# A nanobody against the helices of a threonyl-tRNA synthetase editing domain

How does a binder grip a surface that is mostly charged? The site on this bacterial protein, which contains a threonyl-tRNA synthetase editing domain, is helical, with arginines and acidic residues surrounding a few small nonpolar side chains. Any charge that a binder covers must give up water and needs something in return.

Target sequence: MKLLMFYAHDFWYRTHERVLETVPDVPSEETHREIAVIFYHAEETDRDREDKVAVKWVKNAKWLARKFGTQRILLHSFNHLASTKAPADVARRLAAVVRDRLERTGFTVSETPFGYQNEWKIHVSGDSLAKVFKEI

Starting nanobody: QVQLQESGGGLVQAGGSLRLSCAVSGITVSRNGMYWYRQAPGKQRELVAIILTRGQILYADSAKGRFTISRDNTKNTVYLQMDNLKPEDTAVYYCNAFVGDRNYWGQGTQVTVSS

In silico complex, binder last:
């Protein structure tokens, strides 16, 4: 799995187009402030190591959020970080597990709608640790 | 201390059924995500089924339509009902919880499906 992580002063998104017909047709638009924004790309090999991926994802998400003093985390599916892609249900399952674990430990978790092309704008902090790439 | 104890494994013919149980102490199954994994000889441990804290249920593709995860909050026990068993389901089955940023595993229960 690849994670591209940001600490953002502002993150806005709007659903542009539903690209996965198995998901609900529920357009949305949201603004999130002072938030750890995590772009994730589940890879084909992640289907064989989901328990390890979930542990590492939670650890990195908490590290970034704590570094910048926020309890807010946003998860964004972003299949542009690697040459392979996990099946959609594997990626959704991993995100659901990670969300559950983060929420149980006092974080507020948001997600952009899975299966949509989303329009987004991000104001990343200038701090050097506000933009981190992880291979997990 | 968190402890997980699996039971209900055994030898079964293909097409048969088994119900696995996981007795849990030290945490409540109603307030924690609970997981079933399995490991066949020479293979990596793989996910089978999940019941999340809020009751959302998720399955691996190999389990969909054949296996059912459930919990009994009064007995503090998690179950895996396995129907239409196949030789490929032969593995050690593990109960798992993730609490306080740590994984807790049971010792496992052997399931053997004969053709």
């Amino acid at each position: 799995m690849k994670l591209l992580m940001f600490y953002a002063h502002d993150f806005w998104y709007r659903t542009h187009e539903r690209v996965l017909e198995t998901v609900p047709d529920v357009p949305s638009e949201e603004t999130h402030r002072e938030i750890a924004v995590i772009f994730y790309h589940a890879e084909e090999t992640d289907r064989d190591r989901e328990d390890k991926v979930a542990v590492k994802w939670v650890k990195n998400a908490k590290w970034l959020a704590r570094k910048f003093g926020t309890q807010r985390i946003l998860l964004h599916s972003f299949n542009h970080l690697a040459s392979t892609k996990a099946p959609a249900d594997v990626a959704r399952r991993l995100a659901a597990v990670v969300r559950d674990r983060l929420e149980r430990t006092g974080f507020t978790v948001s997600e952009t709608p899975f299966g949509y092309q989303n329009e987004w704008k991000i104001h990343v902090s200038g701090d050097s640790l506000a933009k981190v790439f992880k291979e997990i | 201390q968190v402890q997980l104890q699996e039971s209900g494994g055994g030898l079964v013919q293909a097409g048969g059924s088994l119900r696995l149980s996981c007795a849990v102490s030290g945490i409540t199954v109603s307030r924690n995500g609970m997981y079933w994994y399995r490991q066949a000889p020479g293979k990596q441990r793989e996910l089978v089924a999940i019941i999340l804290t809020r009751g959302q249920i998720l399955y691996a593709d190999s389990a969909k339509g054949r296996f059912t995860i459930s919990r009994d909050n009064t007995k503090n026990t998690v179950y895996l009902q396995m129907d239409n068993l196949k030789p490929e389901d032969t593995a050690v089955y593990y109960c798992n919880a993730f609490v306080g940023d740590r994984n807790y595993w049971g010792q496992g229960t052997q399931v053997t499906v004969s053709s």

All structures here are models, and every effect on binding is an estimate that no experiment has checked. Numbering runs sequentially along each chain, without an antibody scheme. Residues belong to the nanobody unless marked as the target's. Each candidate is built from and compared with the reference, the best design so far.

## CDR2 and the polar contacts of the other loops

Problem: I50 in CDR2 rests against target R93. What does moving its branch point with I50→L do?

Solution: Predicted affinity is essentially unchanged, and the reference stays. Leucine meets the same arginine, which suggests that either isomer serves.

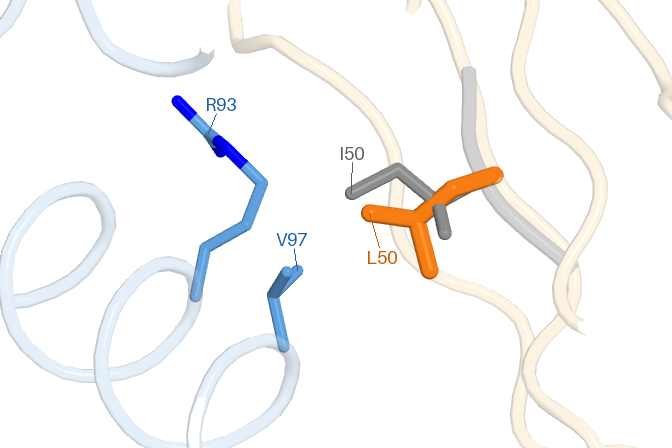
I50→L beside target R93 and V97, with the old side chain gray, the new one orange and target residues blue. In every panel, a dashed line is a polar contact in that particular model; some don't hold up in repeat predictions, and the text doesn't count them.

Problem: In CDR1, N32 hydrogen-bonds to target R104, while Y35 touches target V97 and hydrogen-bonds to target R101. In CDR3, D101 forms a salt bridge with target K62. What follows from N32→S + Y35→D + D101→N?

Solution: The candidate is far inferior by the score and yields no reliable complex. Losing a ring and a salt bridge together may be too costly, but no single change can be blamed.

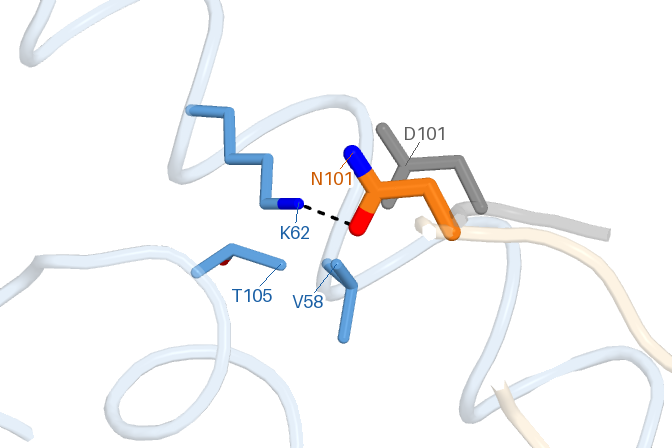
D101→N with target V58, K62 and T105.

Problem: L52 in CDR2 lies against target A96, V97 and D100. How does L52→M fare?

Solution: It is predicted to impair binding severely, leaving the docking uncertain. Methionine is similarly sized and nonpolar, so leucine's branched shape may be what matters.

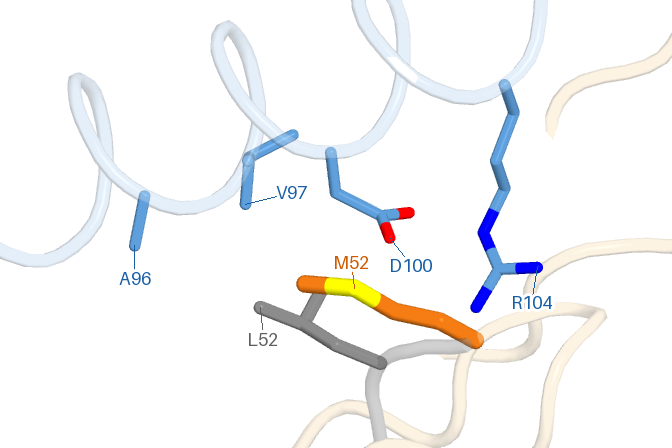
L52→M with target A96, V97, D100 and R104.

Problem: Q56 in CDR2 only grazes target A96. What about a nonpolar side chain, Q56→I?

Solution: It underperforms in silico. Isoleucine finds no lasting partner. Although D101 gains contact with target K62, L52 loses target V97, F98 loses target V55, and T53 loses its backbone hydrogen bond to target D100. Branching near the backbone may unsettle the loop.

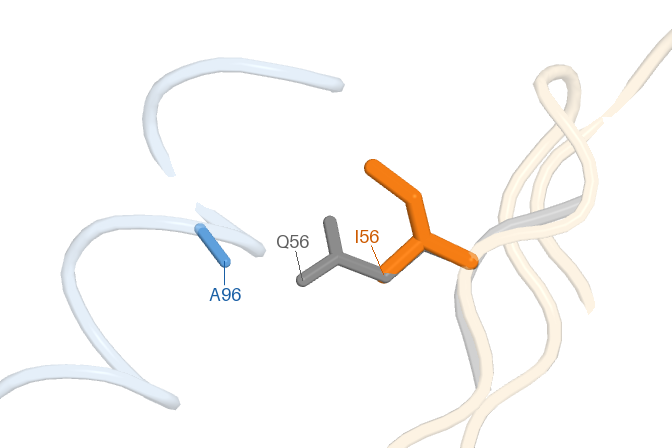
Q56→I with target A96.

## Around target R104 and the middle of its helix

Problem: R31 brushes target R104. T53 hydrogen-bonds to target D100 and leans on target R104. F98 covers target V55 and R101, with a backbone hydrogen bond to target R104. What comes of R31→Q + T53→R + F98→W?

Solution: The score is about level, so the reference stands. Q31 gains a backbone hydrogen bond to target R104, and W98 keeps the packing but loses its own such bond. R53 retains only the backbone hydrogen bond to target D100. L47 and L52 also shed some contact, so gains and losses may cancel.

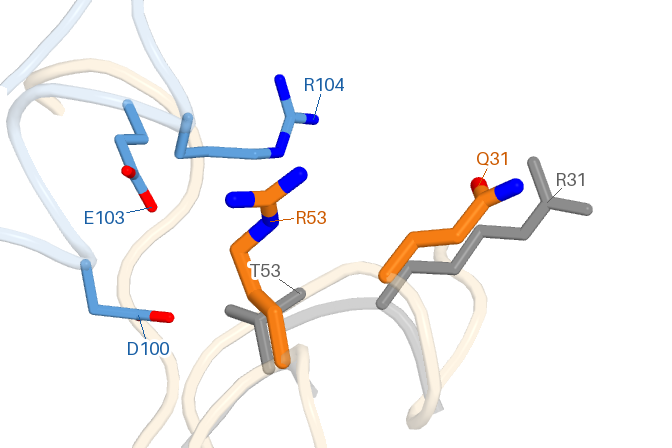
T53→R and R31→Q with target D100, E103 and R104.

Problem: What if L52→F puts a ring where leucine meets target A96, V97 and D100?

Solution: The change is computed to be highly unfavorable, and no dependable binding mode emerges. The ring is probably too bulky or too flat for this spot.

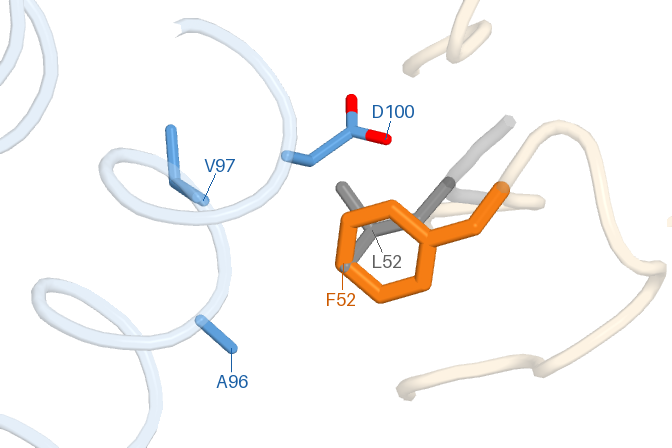
L52→F with target A96, V97 and D100.

Problem: L58 in CDR2 lies along target R93. What is the effect of L58→T?

Solution: Predicted affinity decreases sharply, and the model cannot place the nanobody reliably. Short, polar threonine presumably covers too little of the arginine's hydrocarbon stem.

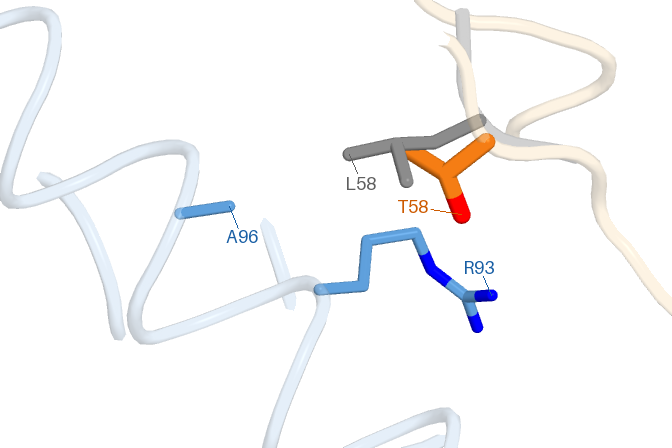
L58→T with target R93 and A96.

Problem: N32 offers target R104 a hydrogen bond. How does the similarly sized but nonpolar N32→L compare?

Solution: It is inferior by the score. Leucine hardly reaches target R104, and T53 loses contact with it too. The arginine's charged tip likely prefers a polar neighbor.

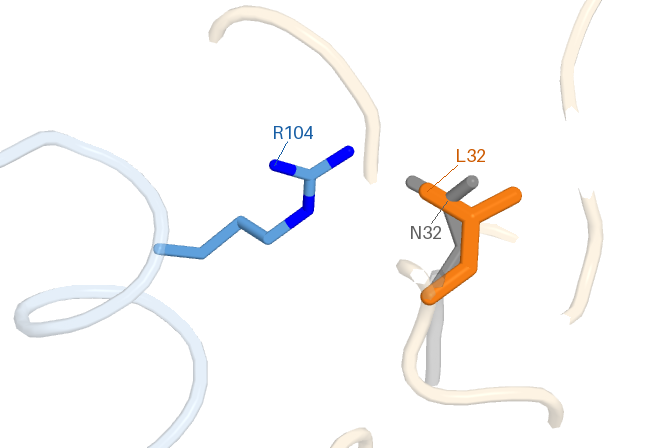
N32→L with target R104.

Problem: Consider L52→Y, again against target A96, V97 and D100. What does a ring bearing a hydroxyl do?

Solution: It underperforms badly in silico, with no trustworthy complex. As with phenylalanine, a poor fit is the likely cause.

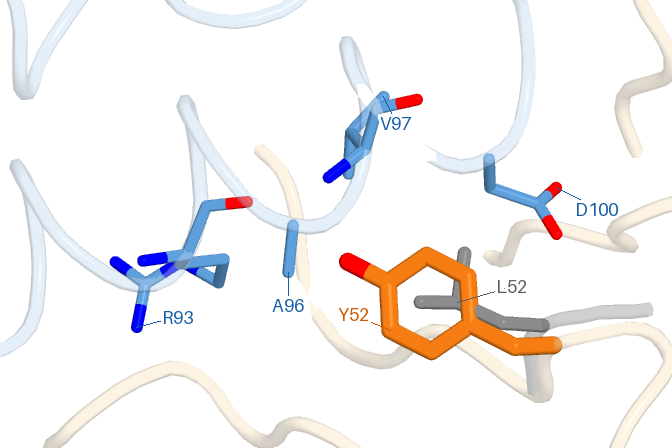
L52→Y, laid onto the earlier design's pose, with target R93, A96, V97 and D100.

Problem: L52 occupies that same patch, Y59 makes a backbone hydrogen bond to target R93, and N103 skims target V55 and R101. What results from L52→F + Y59→E + N103→L?

Solution: The combination is predicted to impair binding greatly, and its placement is unresolved. L52→F does this alone, so we learn little about the other changes.

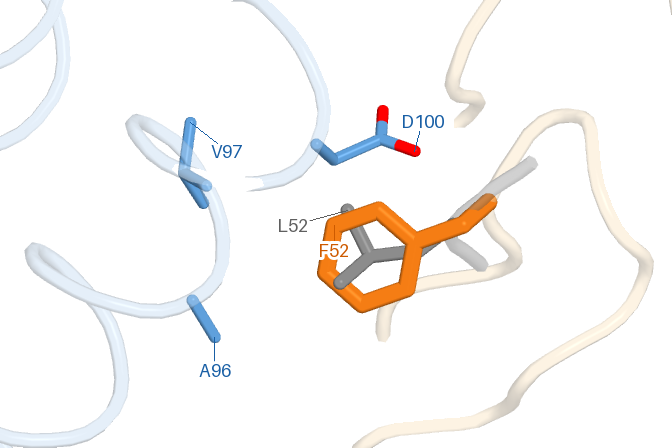
L52→F with target A96, V97 and D100.

## Along the helix from target R93

Problem: Back at L58, which rests on target R93, what does L58→F do?

Solution: It outperforms in silico and becomes the reference. The ring reaches target A96 as well as R93, and the broader cover probably helps. It prevails even though R54 moves near the like-charged target R99, Y37 leaves target D51, and N32 and Y59 lose their hydrogen bonds to the target.

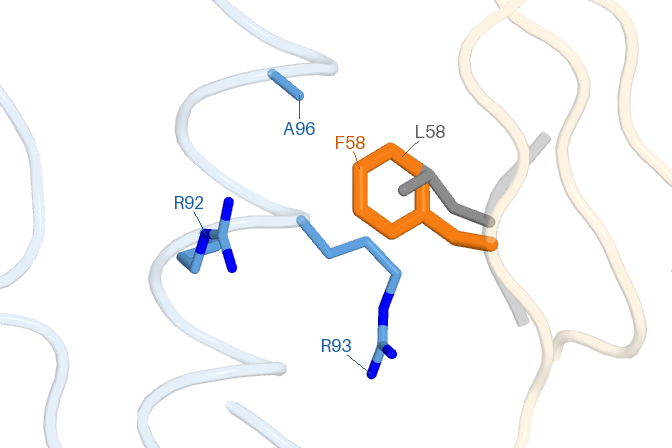
L58→F with target R92, R93 and A96.

Problem: R31 now hydrogen-bonds through backbone to target R104, I57 has no regular partner, and F98 covers target V55 and R101. What about R31→G + I57→L + F98→Y?

Solution: Predicted affinity increases, and all three changes carry forward. These positions keep the same contacts, which leaves the gain unexplained. Removing a positive charge near target R104 might help, but no change is tested alone.

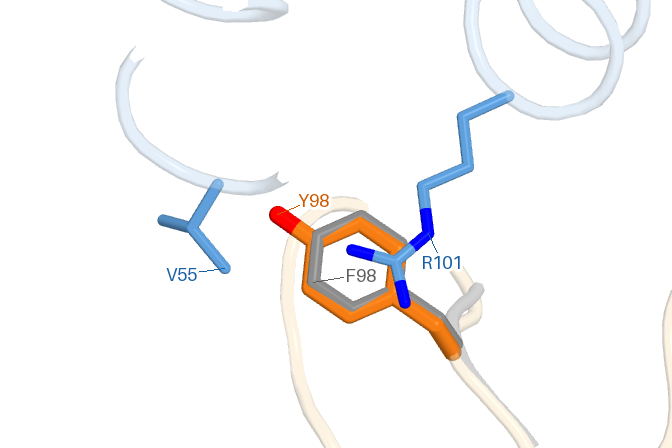
F98→Y with target V55 and R101.

Problem: Q56 still makes only glancing contact with target A96. What happens with Q56→E?

Solution: The change is computed to be favorable and joins the reference. Glutamate forms a salt bridge with target R99. It keeps glutamine's shape, unlike isoleucine, so the added charge probably accounts for the gain.

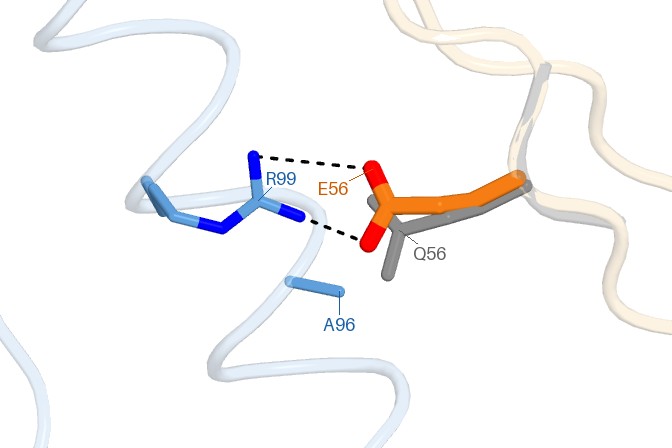
Q56→E with target A96 and R99.

Problem: What if L52→G removes the side chain facing target A96, V97 and D100?

Solution: Predicted affinity decreases steeply, and no convincing complex forms in the model. Glycine probably leaves a hollow and loosens the loop. Smaller, larger and unbranched replacements all point to a close fit for leucine.

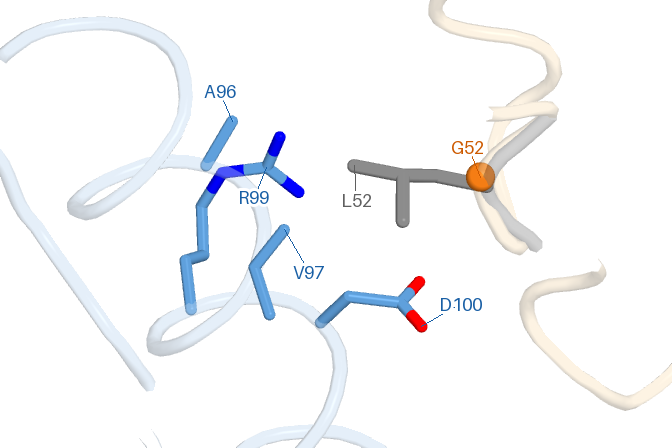
L52→G, laid onto the earlier design's pose, with target A96, V97, R99 and D100.

## CDR1, CDR3 and the rim of the site

Problem: T28, R102 and N103 make no sustained contact with the target in this reference. What does T28→A + R102→D + N103→S do?

Solution: The candidate is computed to be roughly neutral and is not kept. The new side chains also stay clear of the target, which may explain the tolerance. Y98 gains a hydrogen bond to target D51 without evident benefit.

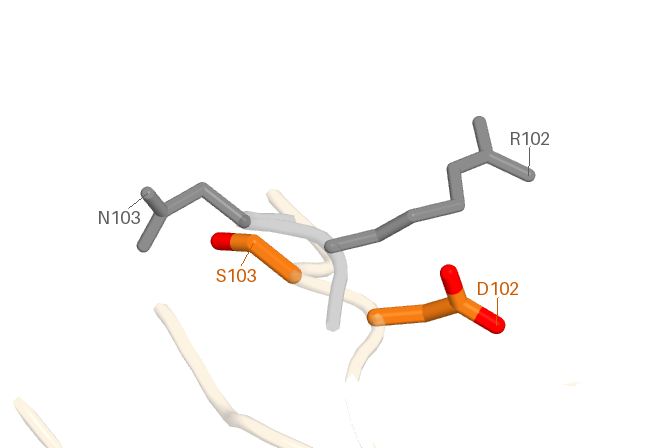
N103→S and R102→D, with no target residue close enough to draw.

Problem: G33 lightly touches target D100. R54 lies against the like-charged target R99 and forms a salt bridge with target E103. Y98 covers target V55 and R101. How does G33→A + R54→Q + Y98→V fare?

Solution: It is far inferior by the score. A33 still just grazes target D100, Q54 loses hold of the target, and V98 keeps only target R101. The lost salt bridge and ring may both matter, though their effects cannot be separated.

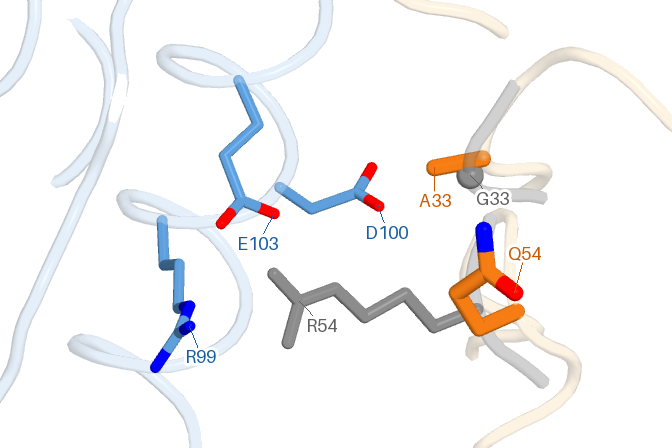
R54→Q and G33→A with target R99, D100 and E103.

Problem: N32 now only brushes target R104. What does a negative charge, N32→D, bring?

Solution: Predicted affinity holds about steady, and the reference remains. Aspartate does form a salt bridge with target R104, but the cost of shedding water may offset it.

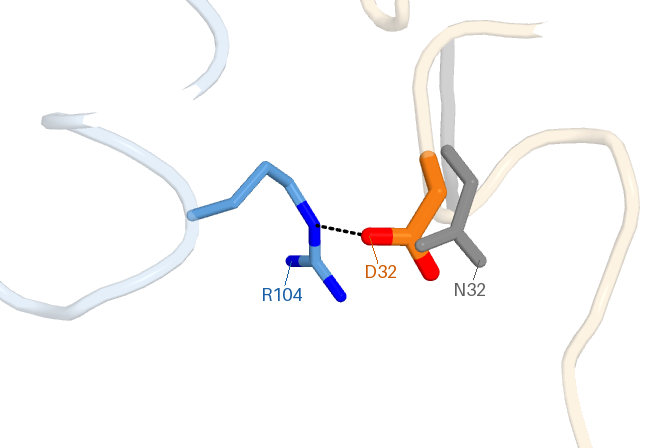
N32→D with target R104.

Problem: Y98 spans target V55 and R101, with target D51 nearby. What follows from Y98→K?

Solution: It is predicted to impair binding. Lysine keeps target R101 but loses V55, and L47 slips off target R93. New hydrogen bonds from Y37 to target D51 and from the G100 backbone to target R101 do not compensate. A positive chain is probably a poor substitute for a ring beside valine and arginine.

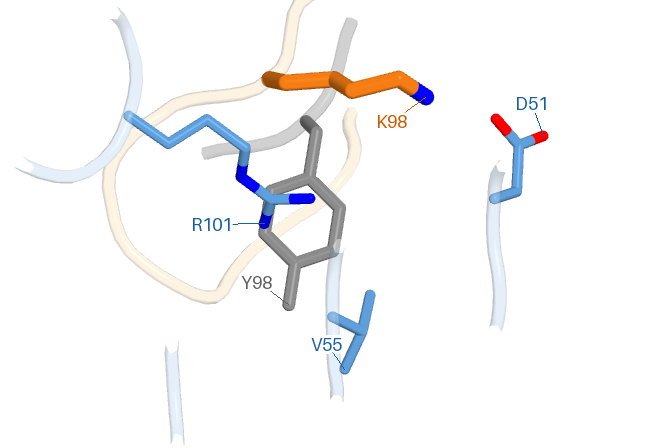
Y98→K with target D51, V55 and R101.

## What this target wants

The best design carries R31→G + Q56→E + I57→L + L58→F + F98→Y. It far outperforms the start in silico, and its interface is modeled with confidence.

Final nanobody: QVQLQESGGGLVQAGGSLRLSCAVSGITVSGNGMYWYRQAPGKQRELVAIILTRGELFYADSAKGRFTISRDNTKNTVYLQMDNLKPEDTAVYYCNAYVGDRNYWGQGTQVTVSS

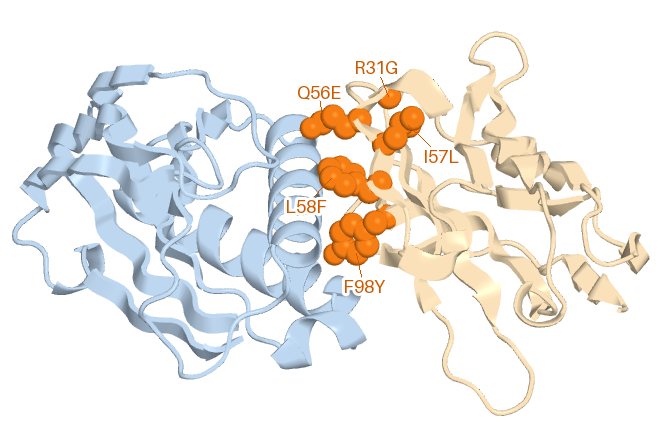
The whole final complex, with the target pale blue, the nanobody pale orange and side chains that differ from the start as orange spheres.

The predictions favor a fitted nonpolar core led by CDR2: leucine at 52 against target A96, V97 and D100, phenylalanine at 58 over target R93 and A96, and isoleucine or leucine at 50. An aromatic ring at 98 appears to suit target V55 and R101, while Y35 contacts target V97 and R101.

Around that core, they favor glutamate at 56 for target R99 and a polar residue at 32. The best model also pairs T53 with target D100, R54 with target E103 and K64 with target D89, though none of these is tested alone.

They argue against replacing L52, a small polar residue at 58, isoleucine at 56, leucine at 32 and lysine at 98. An extra salt bridge does not always raise predicted affinity, so shape comes first and each charge must be judged in its own setting.